Designing a minibinder against an Fe2+/Zn2+ uptake regulation protein

An arginine on one of the target's helices sits in the middle of this site. Its long side chain offers a greasy stem to lean against and a positively charged tip for salt bridges and hydrogen bonds. The target is an Fe2+/Zn2+ uptake regulation protein from Bacillota, possibly a single domain of it, and the binder is a helical miniprotein of 83 residues. Nothing here is measured in a lab: structures and outcomes alike are computed.

Target sequence: MRKEMIIQRLKERGCRITKQRLLLLDIILEEDCCCCKEIYYKASKKDQNIGPATVYRMINTLEEIGAITRRSTFTVNLPPEEEKTAV

Starting binder: NEESEEEILAELKRNGMSKEEYIRLRGMLYRLFVELGVYSESQRERQVIQYLAVAWYYYRKGYSDKEIREIMREILIWVKKNQ

Predicted structure:
């Protein structure tokens, strides 16, 4: 239901729904992940051909459509004006 | 593989990436690959296309070329460590 709504929004933006993108969506919705790197580690165990760029592309797209909110949990010695998403 | 270069480029063009933006970001990414020694020479043309949308996301958010380069550098350093 939430997954289907997200898939519909992705299609409306012209995003192709690939098997790798569906795998990433499942990981994001079902597991407690804090950043793109953790999502990549979990996804690569299930599909060795998934590349880091695919993960970053998917996360950015999901943020743009409002399906997720990205928050940095590993900010160390960043300038005060930088509340950037962990990469 | 489900994420072909042709499909990635078509999506970027459909979403409004200009030819000038493509050339600029492709050049930035390729130079970073060379500088950092990430990906083999035979992989770099394909891999640049894989990262275009990531760099362009920050461009659309209003980041400067310098800021985008630093963000992509941080990502690619991590990628290299995990090769």
């Amino acid at each position: 239901m939430r997954k289907e709504m997200i898939i519909q929004r992705l299609k409306e933006r012209g995003c192709r729904i690939t098997k790798q993108r569906l795998l990433l969506l499942d990981i994001i919705l079902e597991e407690d992940c804090c950043c793109c790197k953790e999502i990549y580690y979990k996804a690569s165990k299930k599909d060795q051909n998934i590349g880091p760029a695919t993960v970053y592309r998917m996360i950015n797209t999901l943020e743009e459509i409002g399906a997720i909110t990205r928050r940095s949990t590993f900010t160390v010695n960043l300038p005060p004006e930088e509340e950037k998403t962990a990469v | 593989n489900e994420e072909s270069e042709e499909e990635i480029l078509a999506e970027l063009k459909r979403n409004g990436m200009s030819k000038e933006e493509y050339i600029r970001l492709r050049g930035m990414l390729y130079r970073l690959f060379v500088e950092l020694g990430v990906y083999s020479e035979s992989q770099r043309e394909r891999q640049v296309i894989q990262y275009l949308a990531v760099a362009w996301y920050y461009y659309r958010k209003g980041y400067s070329d310098k800021e985008i380069r630093e963000i992509m550098r941080e990502i690619l350093i991590w990628v290299k460590k995990n090769q």

That central residue is the target's Arg57, and the binder starts out surrounding it with Glu3, Ile8, Gln50, Ala53 and Val54. Target Arg16 and Arg21 add more positive charge. The site also has a nonpolar patch at Pro52, Ala53 and Tyr56, and a polar stretch at Asn60, Thr61, Glu63 and Glu64. Mutations are always in the binder, and each trial is compared with the best design so far.

Trial 1 combines E3Q, A53R and Y57F. The binder's Glu3 forms salt bridges with target Arg21 and Arg57, and its Ala53 rests against that same Arg57. Its Tyr57 lies on target Asn60 and Glu64 and hydrogen bonds to Glu63. The result is a large predicted loss, with no reliable placement of the binder. Removing an acid, adding a positive charge beside an arginine and deleting a hydroxyl could each contribute.

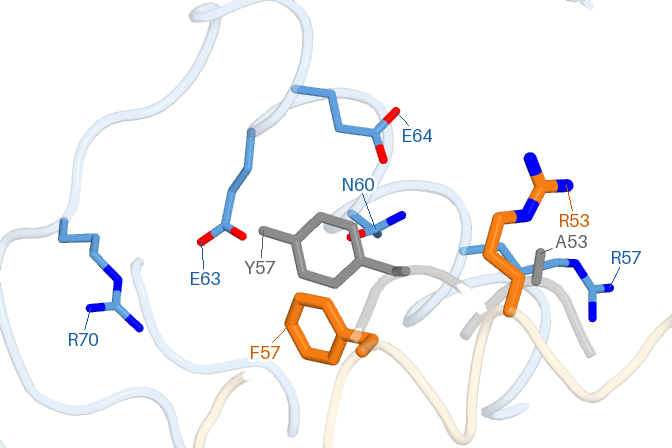
Y57F and A53R near target Arg57, Asn60, Glu63 and Glu64, with old side chains gray, new ones orange and target residues blue. Throughout, dashed lines are the polar contacts of just the one model drawn; only those that persist from model to model count as bonds in the text.

Trial 2 makes Y51W in the binder's third helix, where the tyrosine touches target Ala53. The variant is a better predicted binder and becomes the best design so far. Tryptophan reaches target Pro52 and Tyr56 as well as Ala53, although binder Arg14 loses its hydrogen bond to the backbone of target Gly14. The larger ring probably helps by covering more of the nonpolar patch.

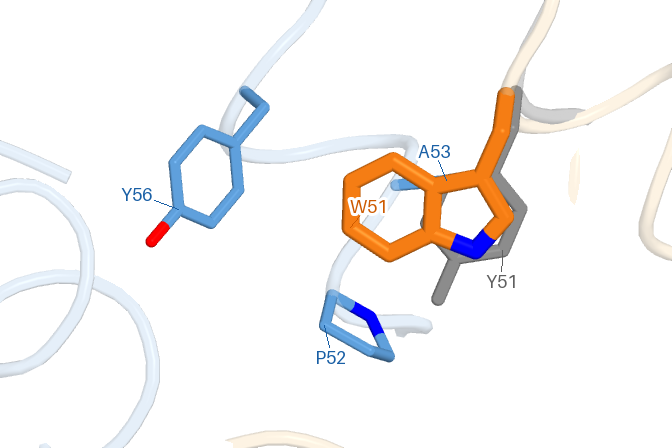
Y51W beside target Pro52, Ala53 and Tyr56.

Trial 3 brings Q50R, Y57I and R60Q to the same helix. Binder Gln50 hydrogen bonds to target Arg57, Tyr57 lies along the polar stretch, and Arg60 pairs with target Glu64 while sitting near the like-charged Arg13. The set is computed to be unfavorable. The binder moves: its Arg50 only grazes target Ala53, Ile57 keeps just the contact with Asn60, and Gln60 has no lasting partner. The lost polar bonds are a likely cause.

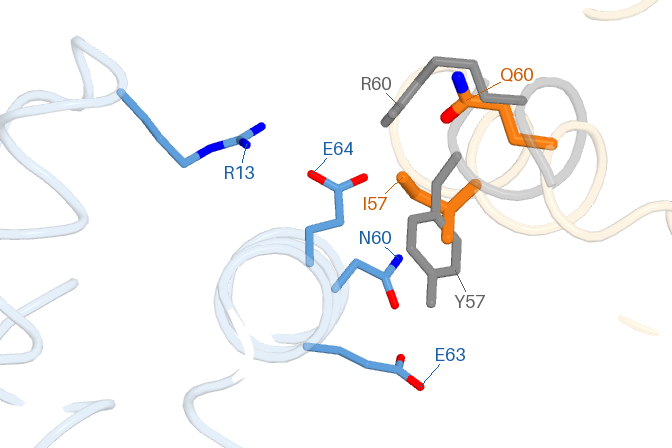
Y57I and R60Q with target Arg13, Asn60, Glu63 and Glu64.

Trial 4 tries Y58V, I71L and E74D. Binder Tyr58 brushes target Arg70, while Ile71 and Glu74, in the fourth helix, have no consistent contact. This is a much poorer predicted binder, and it cannot be placed with confidence. The contacts do not explain why, though the binder's own fold may be disturbed.

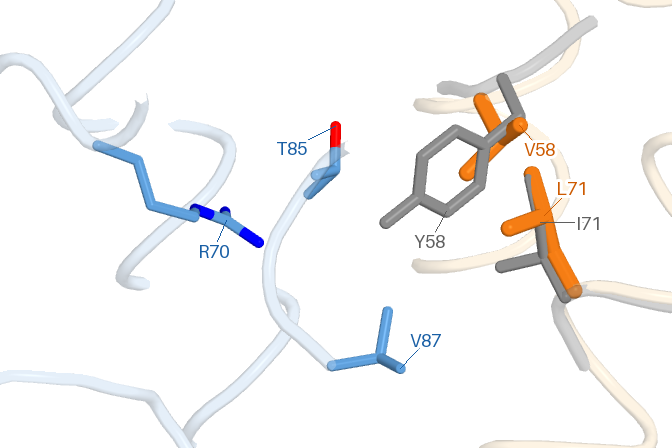
I71L and Y58V, overlaid on the earlier pose, with target Arg70, Thr85 and Val87.

Trial 5 makes E3I, E7I and Y58F. Binder Glu3 pairs with target Arg21 and Arg57, Glu7 pairs with Arg16, and Tyr58 lightly meets Arg70. The predicted loss is large, and no dependable pose emerges. Isoleucine cannot balance a charge, so these arginines probably miss their acidic partners.

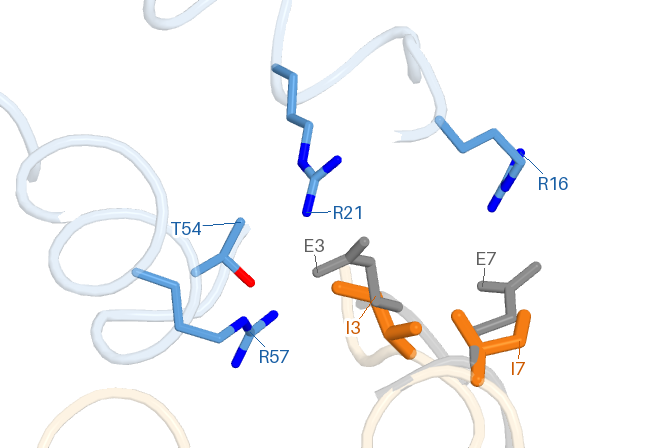
E3I and E7I, overlaid on the earlier pose, with target Arg16, Arg21 and Arg57.

Trial 6 pairs E3Y with Y63M. Binder Glu3 bridges the same arginines, and Tyr63, in a loop, has no regular partner on the target. The pair is computed to be strongly unfavorable, leaving the binder's position uncertain. Replacing the acid with a bulky neutral ring is the likelier cause, though it is not tested alone.

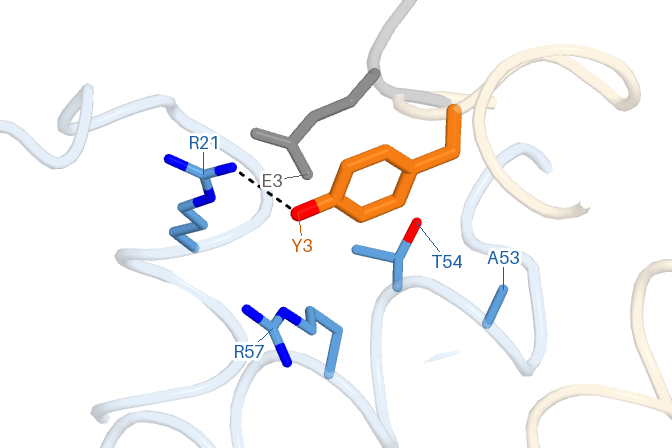
E3Y with target Arg21, Thr54 and Arg57.

Trial 7 introduces E3A, I8Y and E74K. Binder Glu3 holds its salt bridges, Ile8 leans on target Arg57, and Glu74 stays clear of the target. A much poorer predicted binder results. The pose changes, with Tyr8 still against target Arg57 but Ala3 and Lys74 out of contact. The added ring evidently does not offset the damage, which plausibly comes from the missing salt bridges.

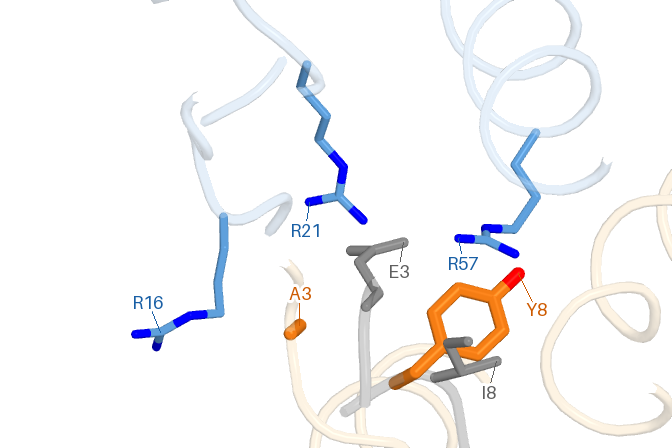
E3A and I8Y with target Arg16, Arg21 and Arg57.

Trial 8 is V79A, at a fourth-helix valine that just reaches target Pro52. Predicted binding is about unchanged, and the mutation is not kept. The binder settles differently, with Ala79 skimming target Tyr40. Binder Ile75 gains contact with Tyr40, Tyr57 with target Cys36, and Tyr58 hydrogen bonds to target Tyr56. Meanwhile binder Trp78 leaves target Lys37 and Asn82 leaves Tyr41, so the changes may roughly cancel.

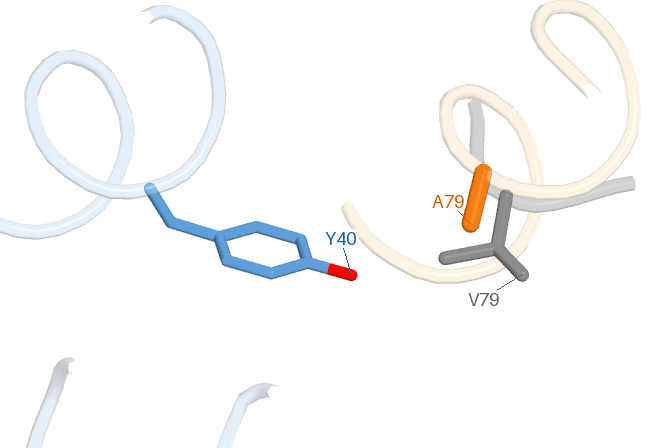
V79A beside target Tyr40, with the old binder overlaid on the new pose.

Trial 9 combines E2P, W51F and Y57R. Binder Glu2 grazes target Gln20, Asn49, Gly51 and Thr54, Trp51 covers the nonpolar patch, and Tyr57 hydrogen bonds to Glu63. The outcome is a large predicted loss, without a trustworthy pose. Proline constrains the backbone, phenylalanine offers less surface than tryptophan, and arginine adds charge; any of these could matter.

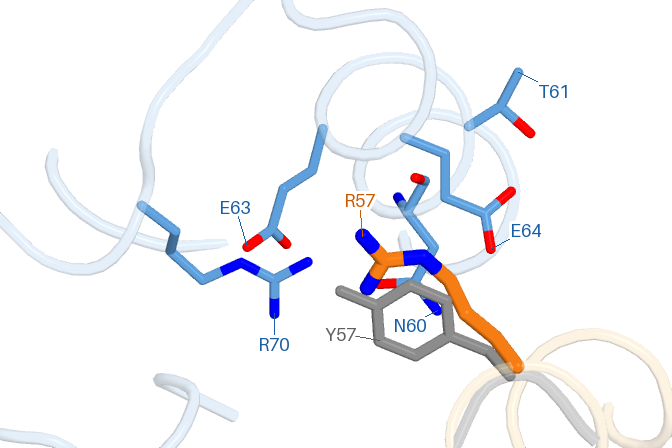
Y57R, overlaid on the earlier pose, with target Asn60, Glu63, Glu64 and Arg70.

Trial 10 tests R60Y alone, at the binder arginine that pairs with target Glu64 near Arg13. It is computed to be unfavorable. Tyrosine finds no stable contact, the binder shifts, and its Asn82 loses a hydrogen bond to target Tyr41. The salt bridge seems to be worth more than relief from the nearby positive charge, which also fits the glutamine in trial 3.

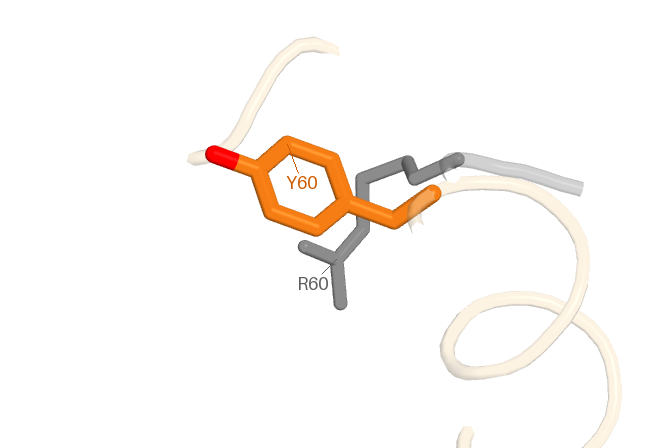
R60Y, with the old binder overlaid on the new pose and no target residue close enough to draw.

Trial 11 makes E2D and L12I. Binder Glu2 only skims the target around Gly51 and Thr54, and Leu12, in the first helix, has no persistent contact. The pair gives a predicted gain and is carried forward. In an adjusted pose, Asp2 hydrogen bonds to target Thr54 and the backbone of Gly51, while Ile12 stays off the interface. Binder Glu3 now also rests on Thr54, and Glu7 on Arg16. A short acid suits the start of a target helix, where backbone NH groups lack partners, although the isoleucine may contribute indirectly.

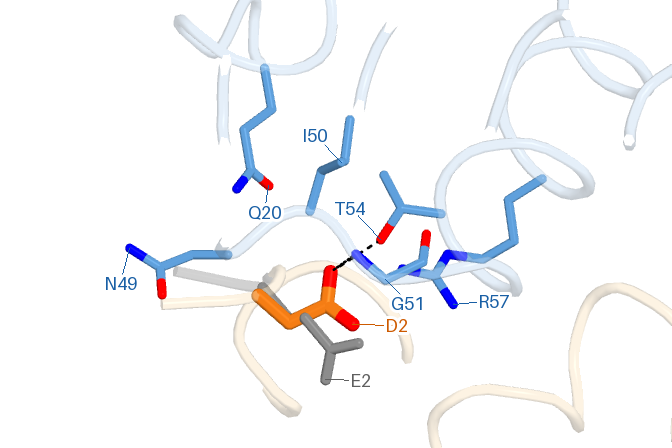
E2D with target Gln20, Ile50, Gly51 and Thr54.

Trial 12 applies E11N, V54G and Y57A. Binder Glu11 pairs with target Arg21, Val54 sits against target Tyr56 and Arg57, and Tyr57 meets Asn60 and Glu63. The variant is a far poorer predicted binder, with no convincing docked position. It gives up a charge and much central packing, and glycine may also loosen the helix.

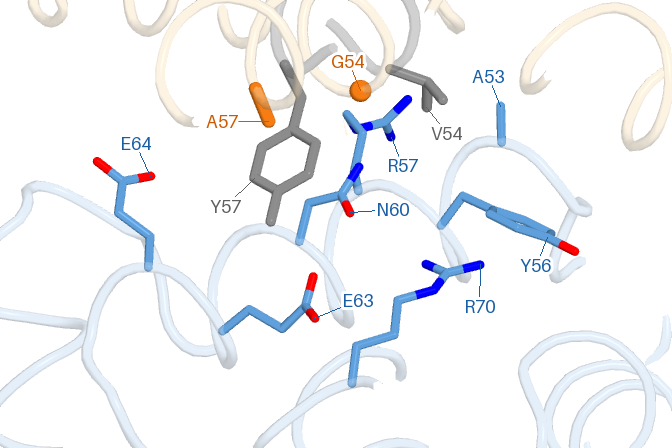
Y57A and V54G with target Tyr56, Arg57, Asn60 and Glu63.

Trial 13 makes E3K and I71F. Binder Glu3 contacts target Arg21, Arg57 and Thr54, while Ile71 has no firm partner. The result is a predicted loss. Neither new residue engages the target, and the binder slides, breaking the hydrogen bonds from its Asn1 to Gln20 and its Asp2 to Gly51 and Thr54. As with the other replacements of Glu3, the arginines lose an acid, and this may unseat the binder's whole N-terminus.

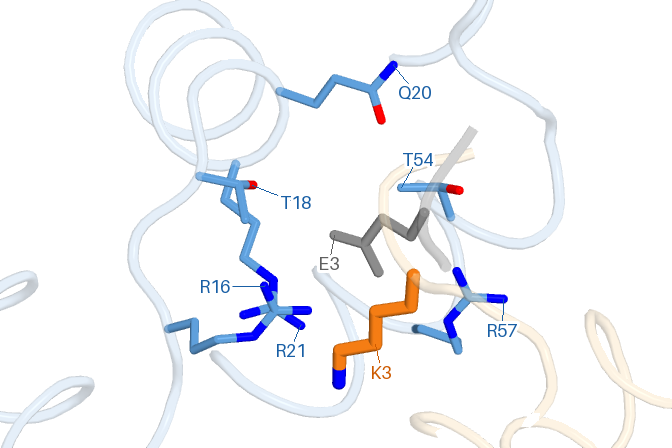
E3K with target Gln20, Arg21, Thr54 and Arg57.

Trial 14 combines I8V, E35S and N82A. Binder Ile8 touches target Arg57, whereas Glu35 in the second helix and Asn82 in the fourth now have no sustained contact. The set is computed to be favorable, and all three mutations are kept. Val8 still meets target Arg57, and Ser35 and Ala82 remain free. Binder Glu3 fits more closely against target Arg21 and Arg14 against Gly14, though Arg60 nears target Arg13. The smaller valine may allow a snugger fit, but the credit cannot be divided.

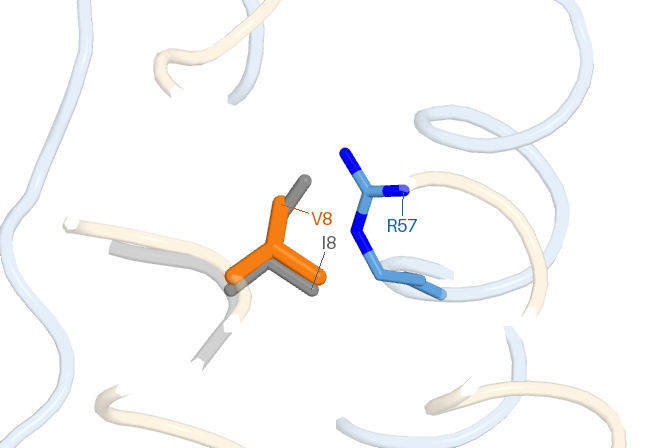
I8V beside target Arg57.

Trial 15 is N1Q, where the binder's first residue hydrogen bonds through its backbone to target Gln20. The mutation is computed to be neutral and is set aside. Glutamine makes the same bond, as one would expect when the side chain takes no part in it.

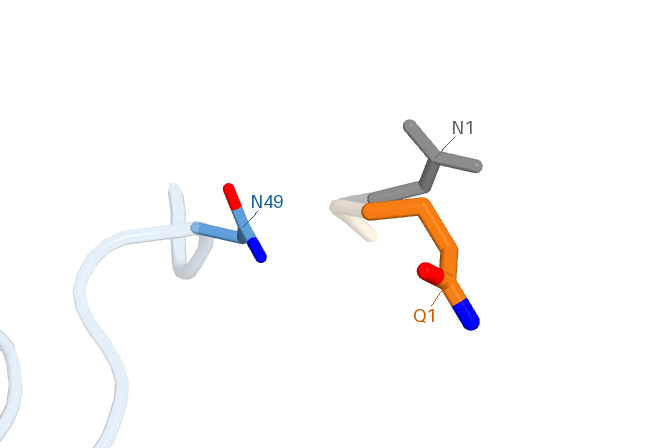
N1Q near target Asn49.

Trial 16 makes Y57R, E74A and V79A. Binder Tyr57 contacts target Asn60, Glu63 and Glu64, Glu74 is unengaged, and Val79 touches Pro52. The predicted loss is large. Yet the new arginine hydrogen bonds to Asn60 and pairs with Glu63, Ala79 still meets Pro52, and Ala74 stays free. The arginine also approaches target Arg70, binder Arg14 nears target Arg21, and Asn1 lets go of Gln20. Like-charge repulsion may outweigh the new bonds, though the contacts only partly explain so steep a drop.

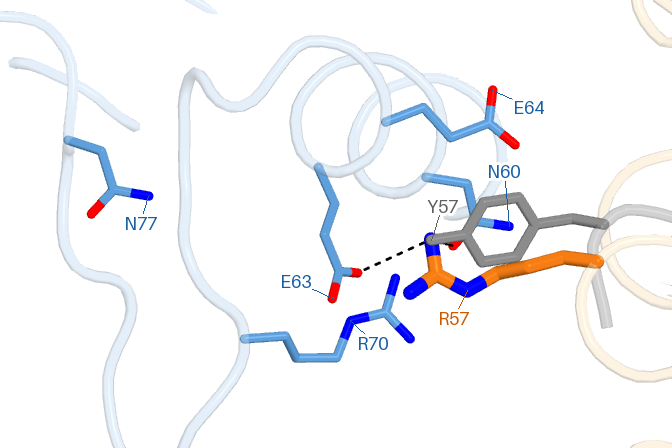
Y57R with target Asn60, Glu63, Glu64 and Arg70.

Trial 17 brings W56H, Y57Q and Y63L. Of these binder residues only Tyr57 engages the target, at Asn60, Glu63 and Glu64. The variant is a better predicted binder and is adopted. Gln57 hydrogen bonds to target Asn60, Thr61 and the backbone of Arg57, while His56 and Leu63 stay out of contact. Binder Tyr58 now reaches Asn60, and Asp2 reaches Ile50. A neutral amide both donates and accepts hydrogen bonds, which may suit this spot better than phenylalanine, isoleucine, alanine or arginine, though none is tested alone.

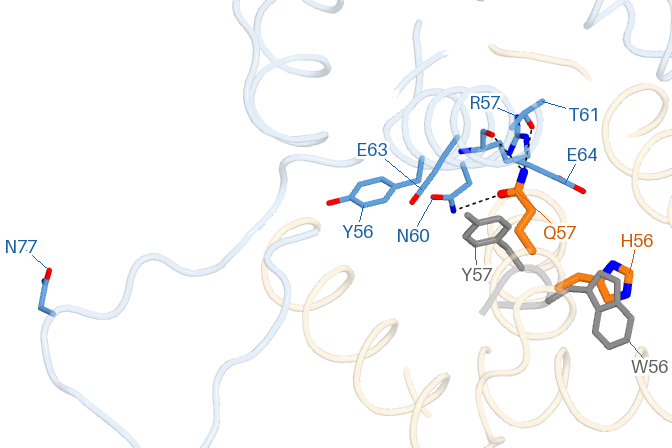
Y57Q and W56H with target Arg57, Asn60, Thr61 and Glu63.

The design from trial 17 is the best overall, a far better predicted binder than the start, with a confidently modelled interface. It carries E2D, I8V, L12I, E35S, Y51W, W56H, Y57Q, Y63L and N82A.

Final binder: NDESEEEVLAEIKRNGMSKEEYIRLRGMLYRLFVSLGVYSESQRERQVIQWLAVAHQYYRKGLSDKEIREIMREILIWVKKAQ

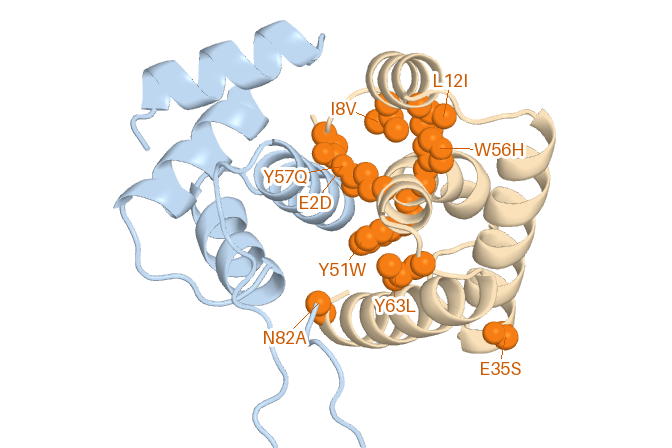
The final complex, with the target pale blue, the binder pale orange and side chains that differ from the start as orange spheres.

The predictions favor acids facing the target's arginines: binder Glu3 between Arg21 and Arg57, with Glu11 also pairing with Arg21. Beside them, the short Asp2 hydrogen bonds to target Gly51 and Thr54. The nonpolar patch is best served by a large ring at binder position 51, supported by Val54, Ile75 and Trp78. Binder Ala53 and Gln50 flank target Arg57, a neutral amide at position 57 suits Asn60 and Thr61, and binder Arg60 and Lys61 pair with Glu64 and Glu63.

The predictions argue against removing the acid at binder position 3, giving up the salt bridge at position 60, or placing positive charge near the target's arginines. Binder positions 1 and 79 tolerate the modest changes tried. Only the tryptophan gain and the loss at position 60 come from single mutations, so the other preferences are inferences from mutations made together.